# An antibody Fv against a RepB family replication initiator

This site asks an antibody to cover aromatic and aliphatic side chains without stranding the polar groups that lie among them. It spans a helix and neighbouring strands of a RepB family plasmid replication initiator protein from the Chryseobacterium group. Burying its nonpolar surface is generally favourable, but an amide, carboxylate or backbone group that loses water needs a new partner. All structures and outcomes here are predictions from a structural model, plausible but not verified by experiment.

Target sequence: MEEKLSFYEFTQLSKEEQYNLAFTLGEFINASEKGNVRFALYKLLNSYVEAVYDSTENKIITLTSFLKSD

Starting Fv: VH: QVQLQQSGPRLVRPSQTLSLTCAISGDSINNIFIFWSWIRQSPSRGLEWLGRTFFLSSFYNDYAVSVKSRITVNPDTSRNQFTLQLNSVTPEDTALYYCARFDTGIKALDIWGQGTLVTVSS VL: QSALTQPASVSGSPGQSITISCTGTSSDVGRYNRFSWYQQHPDKAPKVLLYEVSKRPSGVSSRFSGSKSGNTASLTISGLQAEDQADYHCSSIDSSGLVVFGGGTKLTVL

Computed backbone of the complex, before any changes:
């Protein structure tokens, strides 16, 4: 579907663009912690995006995206 | 309580660089959940988003297409502030300039600076 | 060119309800439910009134409500009061994650 960002199109964006879209357009779902690492889950159209944050280093470690199960 | 305090010259000559500073208290410029923004307001154009800086593992910027060739937003972690530089100004850049905090938790500009009216005139 | 269109002005009498519309010029701005509204009194900075279409920050009266249909967001002010006389700006986020504003609406309380 042209309206949703295809999985491949999203994964080809820079990390900055992925972060931008997740944090501006994504719907926050939940967060969890393991030690100093925080996991924030966002829904972006039919995809899920997880941001991994290091609270000690105060920075984003990575972004991982998943397709909604169909 | 988060506050944004603006400073900078209020009169700038055409072709020069407009430069404004926004000092942050009650929050940190490297807060990864915040995009630090500049907006301006004029009677003819209303509110106009200009750009932002935000922190992931380092600082990154996004700029409005209309000013992208002339704008720079610079974070300063040691002073907990960020600056706007707008090059090659014309009288059409005369406006009330605001810095503002974009909170990604609510997707909105929830804290605004007091505003600085900048006049571009010879 | 503004990505969001608002009426230039609206008016109402005390106690009435009024609605201000904000329509995206493309479907991108309506897709994500990211409309916000800002109230601005003269000589003051804008203040966030609603976010995510209809959510109110702490301290904002329940007289202010919001809704969205397709590409059009609506701000409704019930029980109109003199202090509601202000400029109202809608905002959204485009498909590139950048903030956009409407042209603003001047509300006059008669």
């Amino acid at each position: 579907m042209e309206e949703k960002l295809s999985f491949y199109e999203f994964t080809q964006l820079s990390k900055e663009e992925q972060y931008n879209l997740a944090f501006t357009l994504g719907e926050f779902i939940n967060a969890s912690e393991k030690g100093n690492v925080r996991f924030a889950l966002y829904k972006l159209l039919n995809s899920y995006v997880e941001a991994v944050y290091d609270s000690t280093e105060n920075k984003i470690i990575t972004l991982t995206s998943f397709l909604k199960s169909d | 309580q988060v506050q944004l305090q603006q400073s900078g010259p209020r009169l700038v000559r055409p072709s020069q660089t407009l430069s404004l500073t926004c000092a942050i208290s009650g929050d940190s410029i490297n807060n990864i959940f915040i995009f630090w923004s500049w907006i301006r307001q004029s009677p003819s154009r209303g509110l106009e988003w200009l750009g932002r800086t935000f922190f992931l593992s380092s600082f990154y910027n996004d700029y409005a297409v209309s000013v992208k060739s002339r704008i720079t937003v610079n974070p300063d972690t040691s002073r907990n502030q960020f600056t706007l530089q707008l090059n090659s100004v014309t009288p059409e850049d005369t406006a009330l300039y605001y810095c503002a905090r974009f909170d990604t938790g609510i997707k909105a500009l929830d804290i605004w600076g007091q505003g600085t009216l900048v006049t571009v005139s010879s | 060119q503004s990505a969001l269109t608002q009426p230039a002005s609206v008016s109402g009498s005390p106690g009435q309800s009024i609605t201000i519309s904000c329509t995206g010029t493309s479907s991108d701005v309506g897709r994500y439910n990211r409309f916000s509204w800002y109230q601005q009194h003269p000589d003051k900075a804008p203040k966030v009134l609603l976010y995510e279409v209809s959510k109110r920050p702490s301290g904002v009266s329940s007289r202010f409500s919001g809704s969205k249909s397709g590409n059009t967001a609506s701000l409704t002010i019930s029980g109109l009061q003199a202090e509601d006389q202000a400029d109202y700006h809608c905002s959204s986020i485009d498909s590139s994650g950048l903030v956009v504003f409407g042209g603003g609406t001047k509300l006059t309380v008669l």

Numbering runs sequentially along each chain and follows no antibody scheme. Binder residues carry the label VH or VL, and all others belong to the target. Each mutant is compared with the parent, meaning the best design at that point.

In the starting complex, VH loops meet target Glu16, Tyr19, Asn20, Phe23 and Thr24 on the helix, and reach Tyr53, Asn58, Lys59 and Ile60 on the strands. VL covers the end of the helix around Leu25 and the loop at Leu45.

## VH loops along the target helix

The first mutant carries VH T104I in CDR-H3, and predicted affinity decreases. In the parent, VH Thr104 rests against target Phe23. Isoleucine keeps the branched shape but trades the hydroxyl for a larger hydrocarbon group, which might seem a good match for a phenyl ring. The mutant cannot be placed reliably on the target, however, so its contacts offer no explanation. Threonine stays.

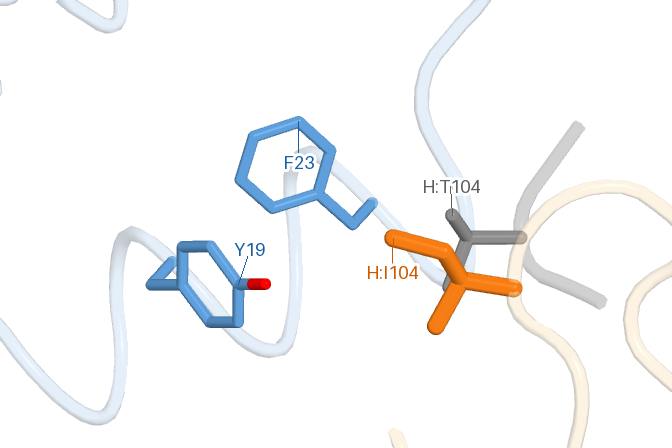
VH T104I beside target Tyr19 and Phe23, with the old side chain in gray, the new one in orange and target residues in blue. In every panel, a dashed line is a polar contact in that particular model; the description keeps to bonds found in a majority of the models.

VH Y60K, in CDR-H2, comes out behind in the prediction. VH Tyr60 lies against target Glu16 and hydrogen-bonds to it. Lysine could in principle form a salt bridge there, but no dependable binding geometry emerges. A flexible cation may be a poor substitute for a rigid ring that supplies both surface and a positioned hydroxyl. The parent is unchanged.

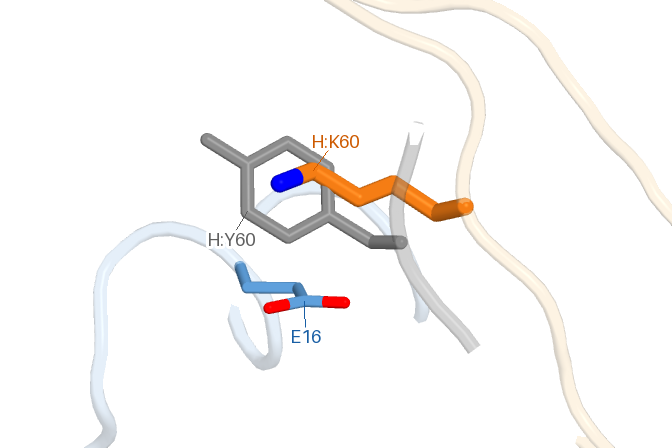
VH Y60K with target Glu16.

With VH T104V, predicted affinity decreases again, and the replacement is dropped. Valine is nearly the size and shape of the threonine that touches target Phe23, with a methyl in place of the hydroxyl. The modelled complex is too uncertain to read. Still, extra bulk cannot account for this result, which suggests that the hydroxyl matters, perhaps for solvation or loop shape.

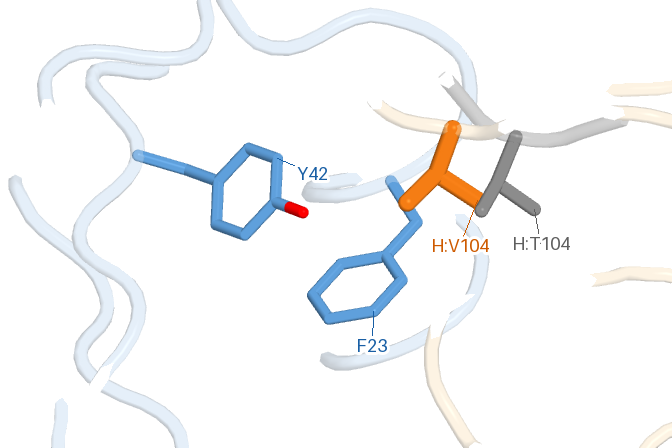
VH T104V with target Phe23 and Tyr42.

Arginine at the same position, VH T104R, comes out far behind in the prediction. A long, charged side chain replaces the compact neighbour of target Phe23, and the mutant has no trustworthy placement. One inference consistent with these replacements is that the position needs a residue both small and polar. The starting design remains the parent.

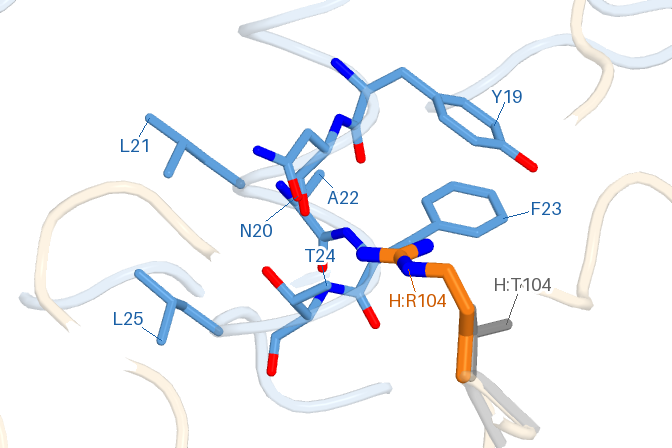
VH T104R laid onto the parent's pose, with the target helix from Tyr19 to Leu25.

In CDR-H1, VH F33V decreases predicted affinity. VH Phe33 meets target Phe23, one aromatic ring against another. The position of the valine mutant is unresolved, but a short, branched side chain probably lacks the reach and flat surface for that contact. Phenylalanine is retained.

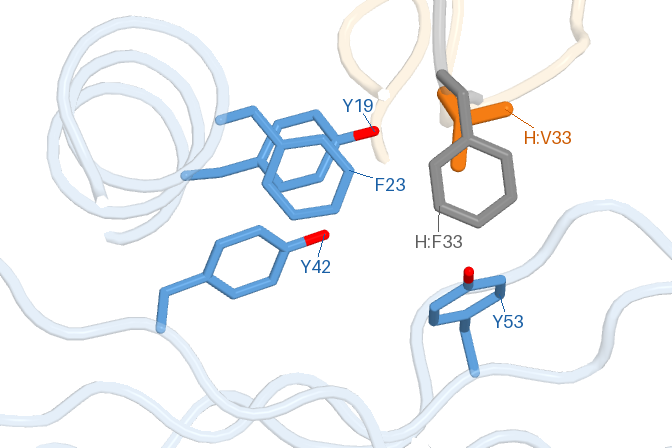
VH F33V among target Tyr19, Phe23, Tyr42 and Tyr53.

## The tips of CDR-H2 and CDR-L3

The CDR-H2 replacement VH L56A brings a large increase in predicted affinity. VH Leu56 touches target Tyr19 on the helix and Ile60 on the strand. Alanine keeps these contacts and adds a hydrogen bond between its own backbone and that of Ile60. Nearby, VH Ser57 and VH Tyr60 now settle against Tyr19. In exchange, VH Asn30 loses a hydrogen bond to target Asn58, and VL Arg34 loses its packing against Leu25.

The likely explanation is that leucine holds the loop away from the target, whereas a methyl group lets the main chains approach and pair. This mutant becomes the parent.

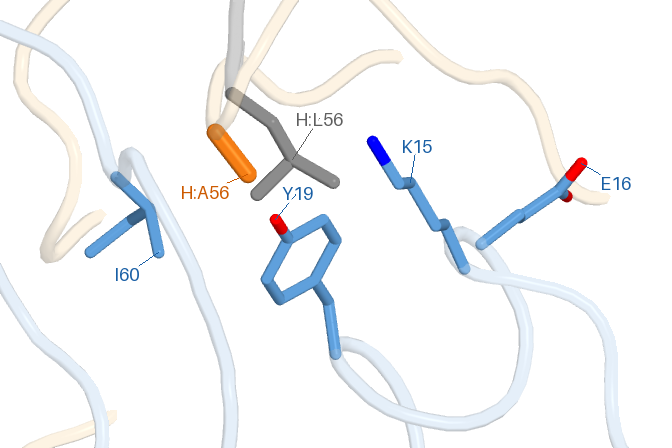
VH L56A with target Lys15, Glu16, Tyr19 and Ile60.

VL L98Y, in CDR-L3, comes out ahead in the prediction. VL Leu98 has no persistent contact with the target, and the tyrosine only grazes Asn20. A ring with a hydroxyl may suit this polar edge or support the neighbouring loops, but so faint a contact does not explain the gain. The replacement is carried forward with VH L56A.

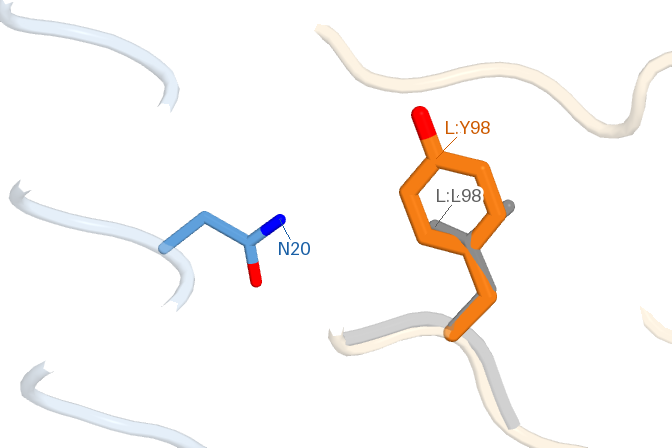
VL L98Y near target Asn20.

## CDR-H1

For VH F35T, predicted affinity decreases sharply. In the current parent, VH Phe35 covers target Phe23 and Thr24 near the end of the helix. Threonine is much smaller and more polar, and probably leaves that patch poorly filled, although the mutant yields no reliable complex in which to check. The ring stays.

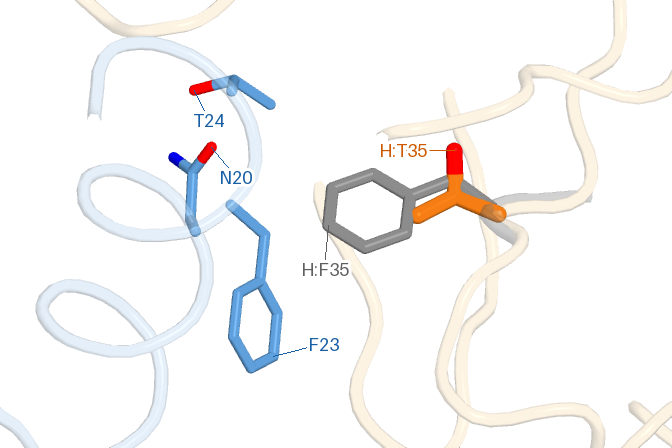
VH F35T laid onto the parent's pose, with target Asn20, Phe23 and Thr24.

Predicted affinity increases with VH N31R. Neither asparagine nor arginine makes a lasting contact with the target, so the effect appears indirect. Relative to the parent, VH Phe33 gains contact with target Phe23, VH Ser57 forms a hydrogen bond to Tyr19, and VH Tyr60 reaches Lys15. Meanwhile, VH Phe102 and VL Ile93 lose contact with Thr24. A small shift in how the loops sit could be responsible, though the cause is uncertain. VH Arg31 joins the parent.

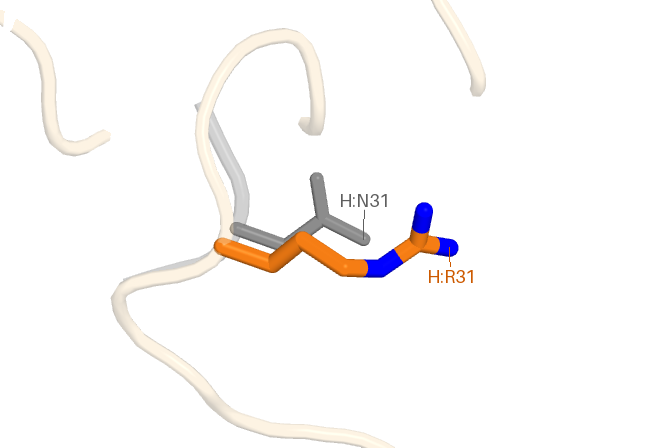
VH N31R, with no target residue close enough to be drawn.

## CDR-H2 between helix and strand

The mutant VH R52T falls far behind in the prediction. VH Arg52 hydrogen-bonds to target Asn20, while threonine makes no sustained contact, presumably because it is too short. VH Ser57 also loses both its hydrogen bond and its packing with Tyr19. New contacts from VH Phe35 to Asn20 and from VH Phe102 to Thr24 do not compensate. The arginine, which is kept, may both satisfy Asn20 and hold the loop in register.

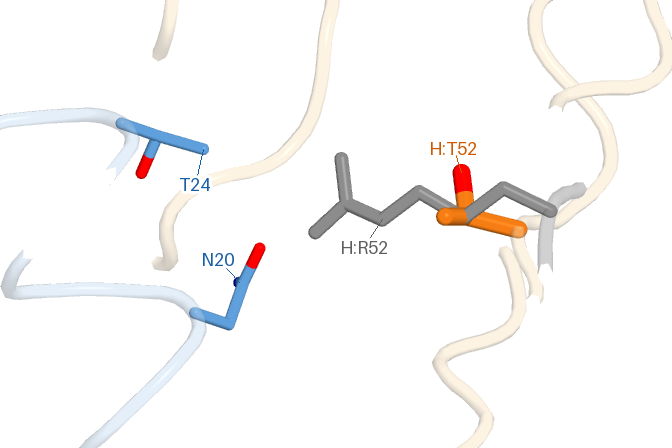
VH R52T with target Asn20 and Thr24.

With VH S57I, predicted affinity decreases. Serine sits against target Tyr19 and hydrogen-bonds to it. Isoleucine touches Tyr19 and Ile60, and VH Phe33 picks up Tyr53, but the hydrogen bond disappears. A small polar partner for Tyr19 seems to be worth more here than added hydrophobic surface, and serine stays.

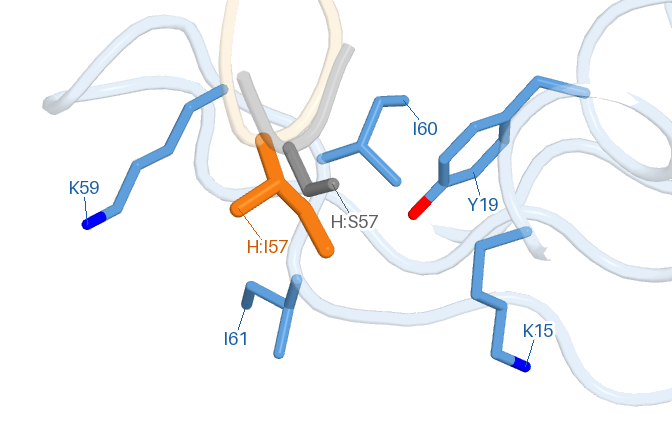
VH S57I with target Lys15, Tyr19, Lys59, Ile60 and Ile61.

VH F55R comes out about level with the parent in the prediction. VH Phe55 lies along target Lys59. Arginine instead leans on Asn58 and hydrogen-bonds to the backbone of Glu57 and Asn58. Elsewhere, VH Phe33 gains Tyr53, while VH Asn30 loses its backbone hydrogen bond to Asn58 and VH Tyr60 leaves Lys15. The gains and losses appear to cancel, and the parent keeps phenylalanine.

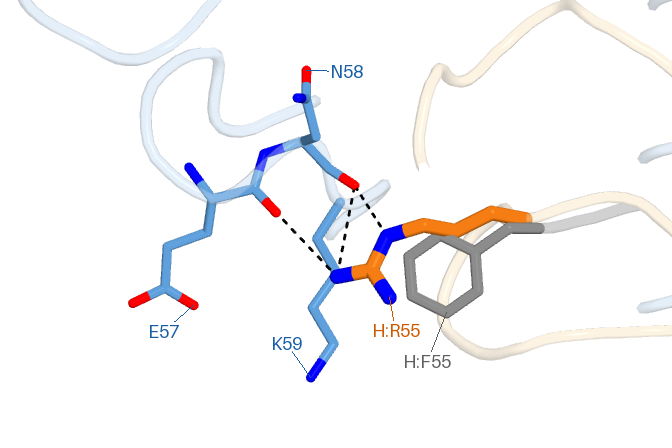
VH F55R with target Glu57, Asn58 and Lys59.

## Around target Phe23 and Thr24

Back in CDR-H1, VH F35I causes a large decrease in predicted affinity and is not kept. Where phenylalanine covers target Phe23 and Thr24, isoleucine only brushes Thr24. VL Ile93 regains Thr24, but the hydrogen bond from VH Ser57 to Tyr19 is lost, as are the contacts of VH Tyr60 with Lys15 and VH Asp62 with Glu16. Since threonine and isoleucine both fare badly, the position probably needs the reach and shape of the ring as well as its hydrophobicity.

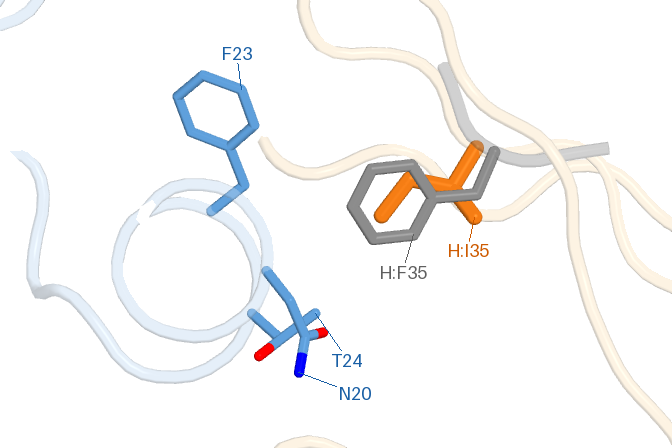
VH F35I with target Asn20, Phe23 and Thr24.

The CDR-L3 mutant VL G97Y comes out far behind in the prediction. VL Gly97 only skims target Asn20, Leu21, Thr24 and Leu25. Tyrosine presses against all of them and against Glu17, to which it also hydrogen-bonds. VH Asp62 gains a hydrogen bond to Asn20, and VH Lys107 gains packing with Phe23.

However, VH Phe35 loses Phe23, VH Ser57 no longer rests against Tyr19, and VH Tyr60 loses Lys15. The added ring may wedge the helix away from these VH contacts, or the loop may need glycine's backbone freedom. Glycine is retained.

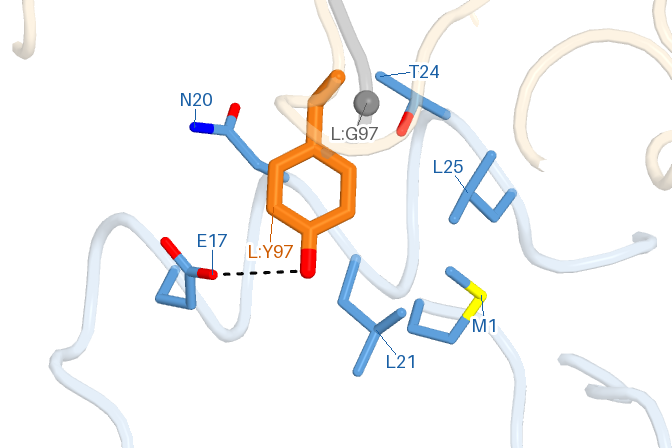
VL G97Y with target Glu17, Asn20, Leu21, Thr24 and Leu25.

In CDR-H3, VH T104Q greatly decreases predicted affinity. Glutamine preserves threonine's contact with target Phe23 and extends to Tyr42, touching it and forming a hydrogen bond. VH Phe33 gains Tyr53, and VL Arg31 gains Glu2. Yet VH Ser57 loses its hydrogen bond and packing with Tyr19, and VH Tyr60 leaves Lys15. Polarity alone is apparently insufficient, and fitting the longer side chain may unsettle CDR-H2. The parent keeps threonine.

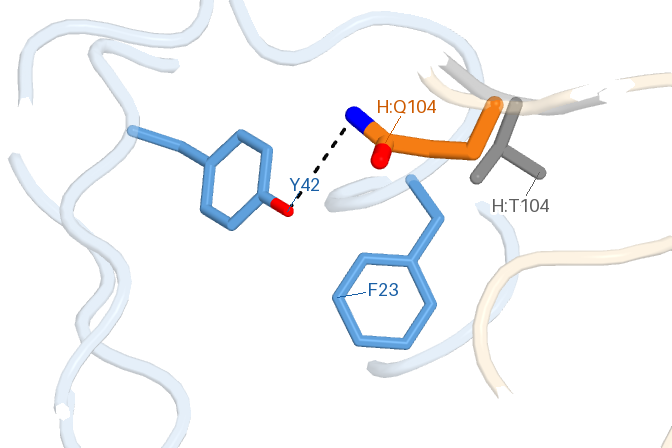
VH T104Q with target Phe23 and Tyr42.

## The whole interface

The best design combines VH L56A, VL L98Y and VH N31R. It comes out far ahead of the starting Fv in the prediction, and its interface is modelled with confidence.

Final Fv: VH: QVQLQQSGPRLVRPSQTLSLTCAISGDSINRIFIFWSWIRQSPSRGLEWLGRTFFASSFYNDYAVSVKSRITVNPDTSRNQFTLQLNSVTPEDTALYYCARFDTGIKALDIWGQGTLVTVSS VL: QSALTQPASVSGSPGQSITISCTGTSSDVGRYNRFSWYQQHPDKAPKVLLYEVSKRPSGVSSRFSGSKSGNTASLTISGLQAEDQADYHCSSIDSSGYVVFGGGTKLTVL

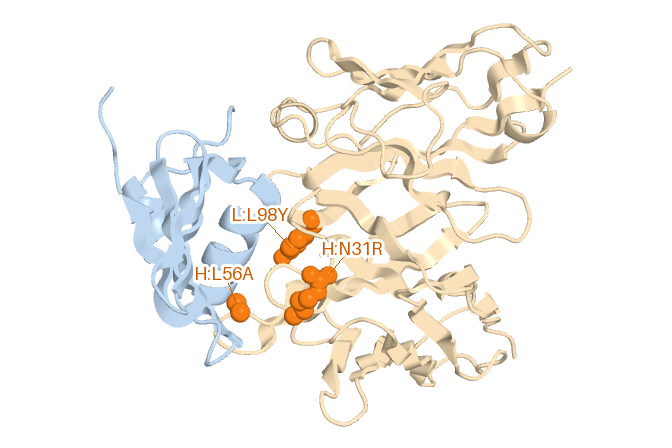
The final complex, with the target in pale blue, the binder in pale orange and the side chains that differ from the start as orange spheres.

The predictions favour a binder whose CDR-H2 fits closely against target Tyr19 and Ile60. That means a small side chain at VH Ala56 to permit backbone pairing, a small hydroxyl-bearing one at VH Ser57 for Tyr19, a long hydrogen-bond donor at VH Arg52 for Asn20, and an aromatic one at VH Tyr60 along Lys15, Glu16 and Tyr19. Around target Phe23 and Thr24, they favour the rings of VH Phe33 and VH Phe35 beside a compact, polar VH Thr104. VH Lys107 and VL Arg34 hydrogen-bond to the target backbone at the end of the helix, although no mutant tests them.

The periphery appears to allow more choice. VH position 55 accepts phenylalanine or arginine about equally, and VH Arg31 and VL Tyr98 are favoured despite little or no direct contact. The predictions argue against shrinking the rings that meet Phe23, shortening VH Arg52, exchanging the small hydroxyl residues for hydrocarbons, and adding bulk at VH Thr104 or VL Gly97. Extra local contacts are not expected to help when they cost CDR-H2 its fit against target Tyr19.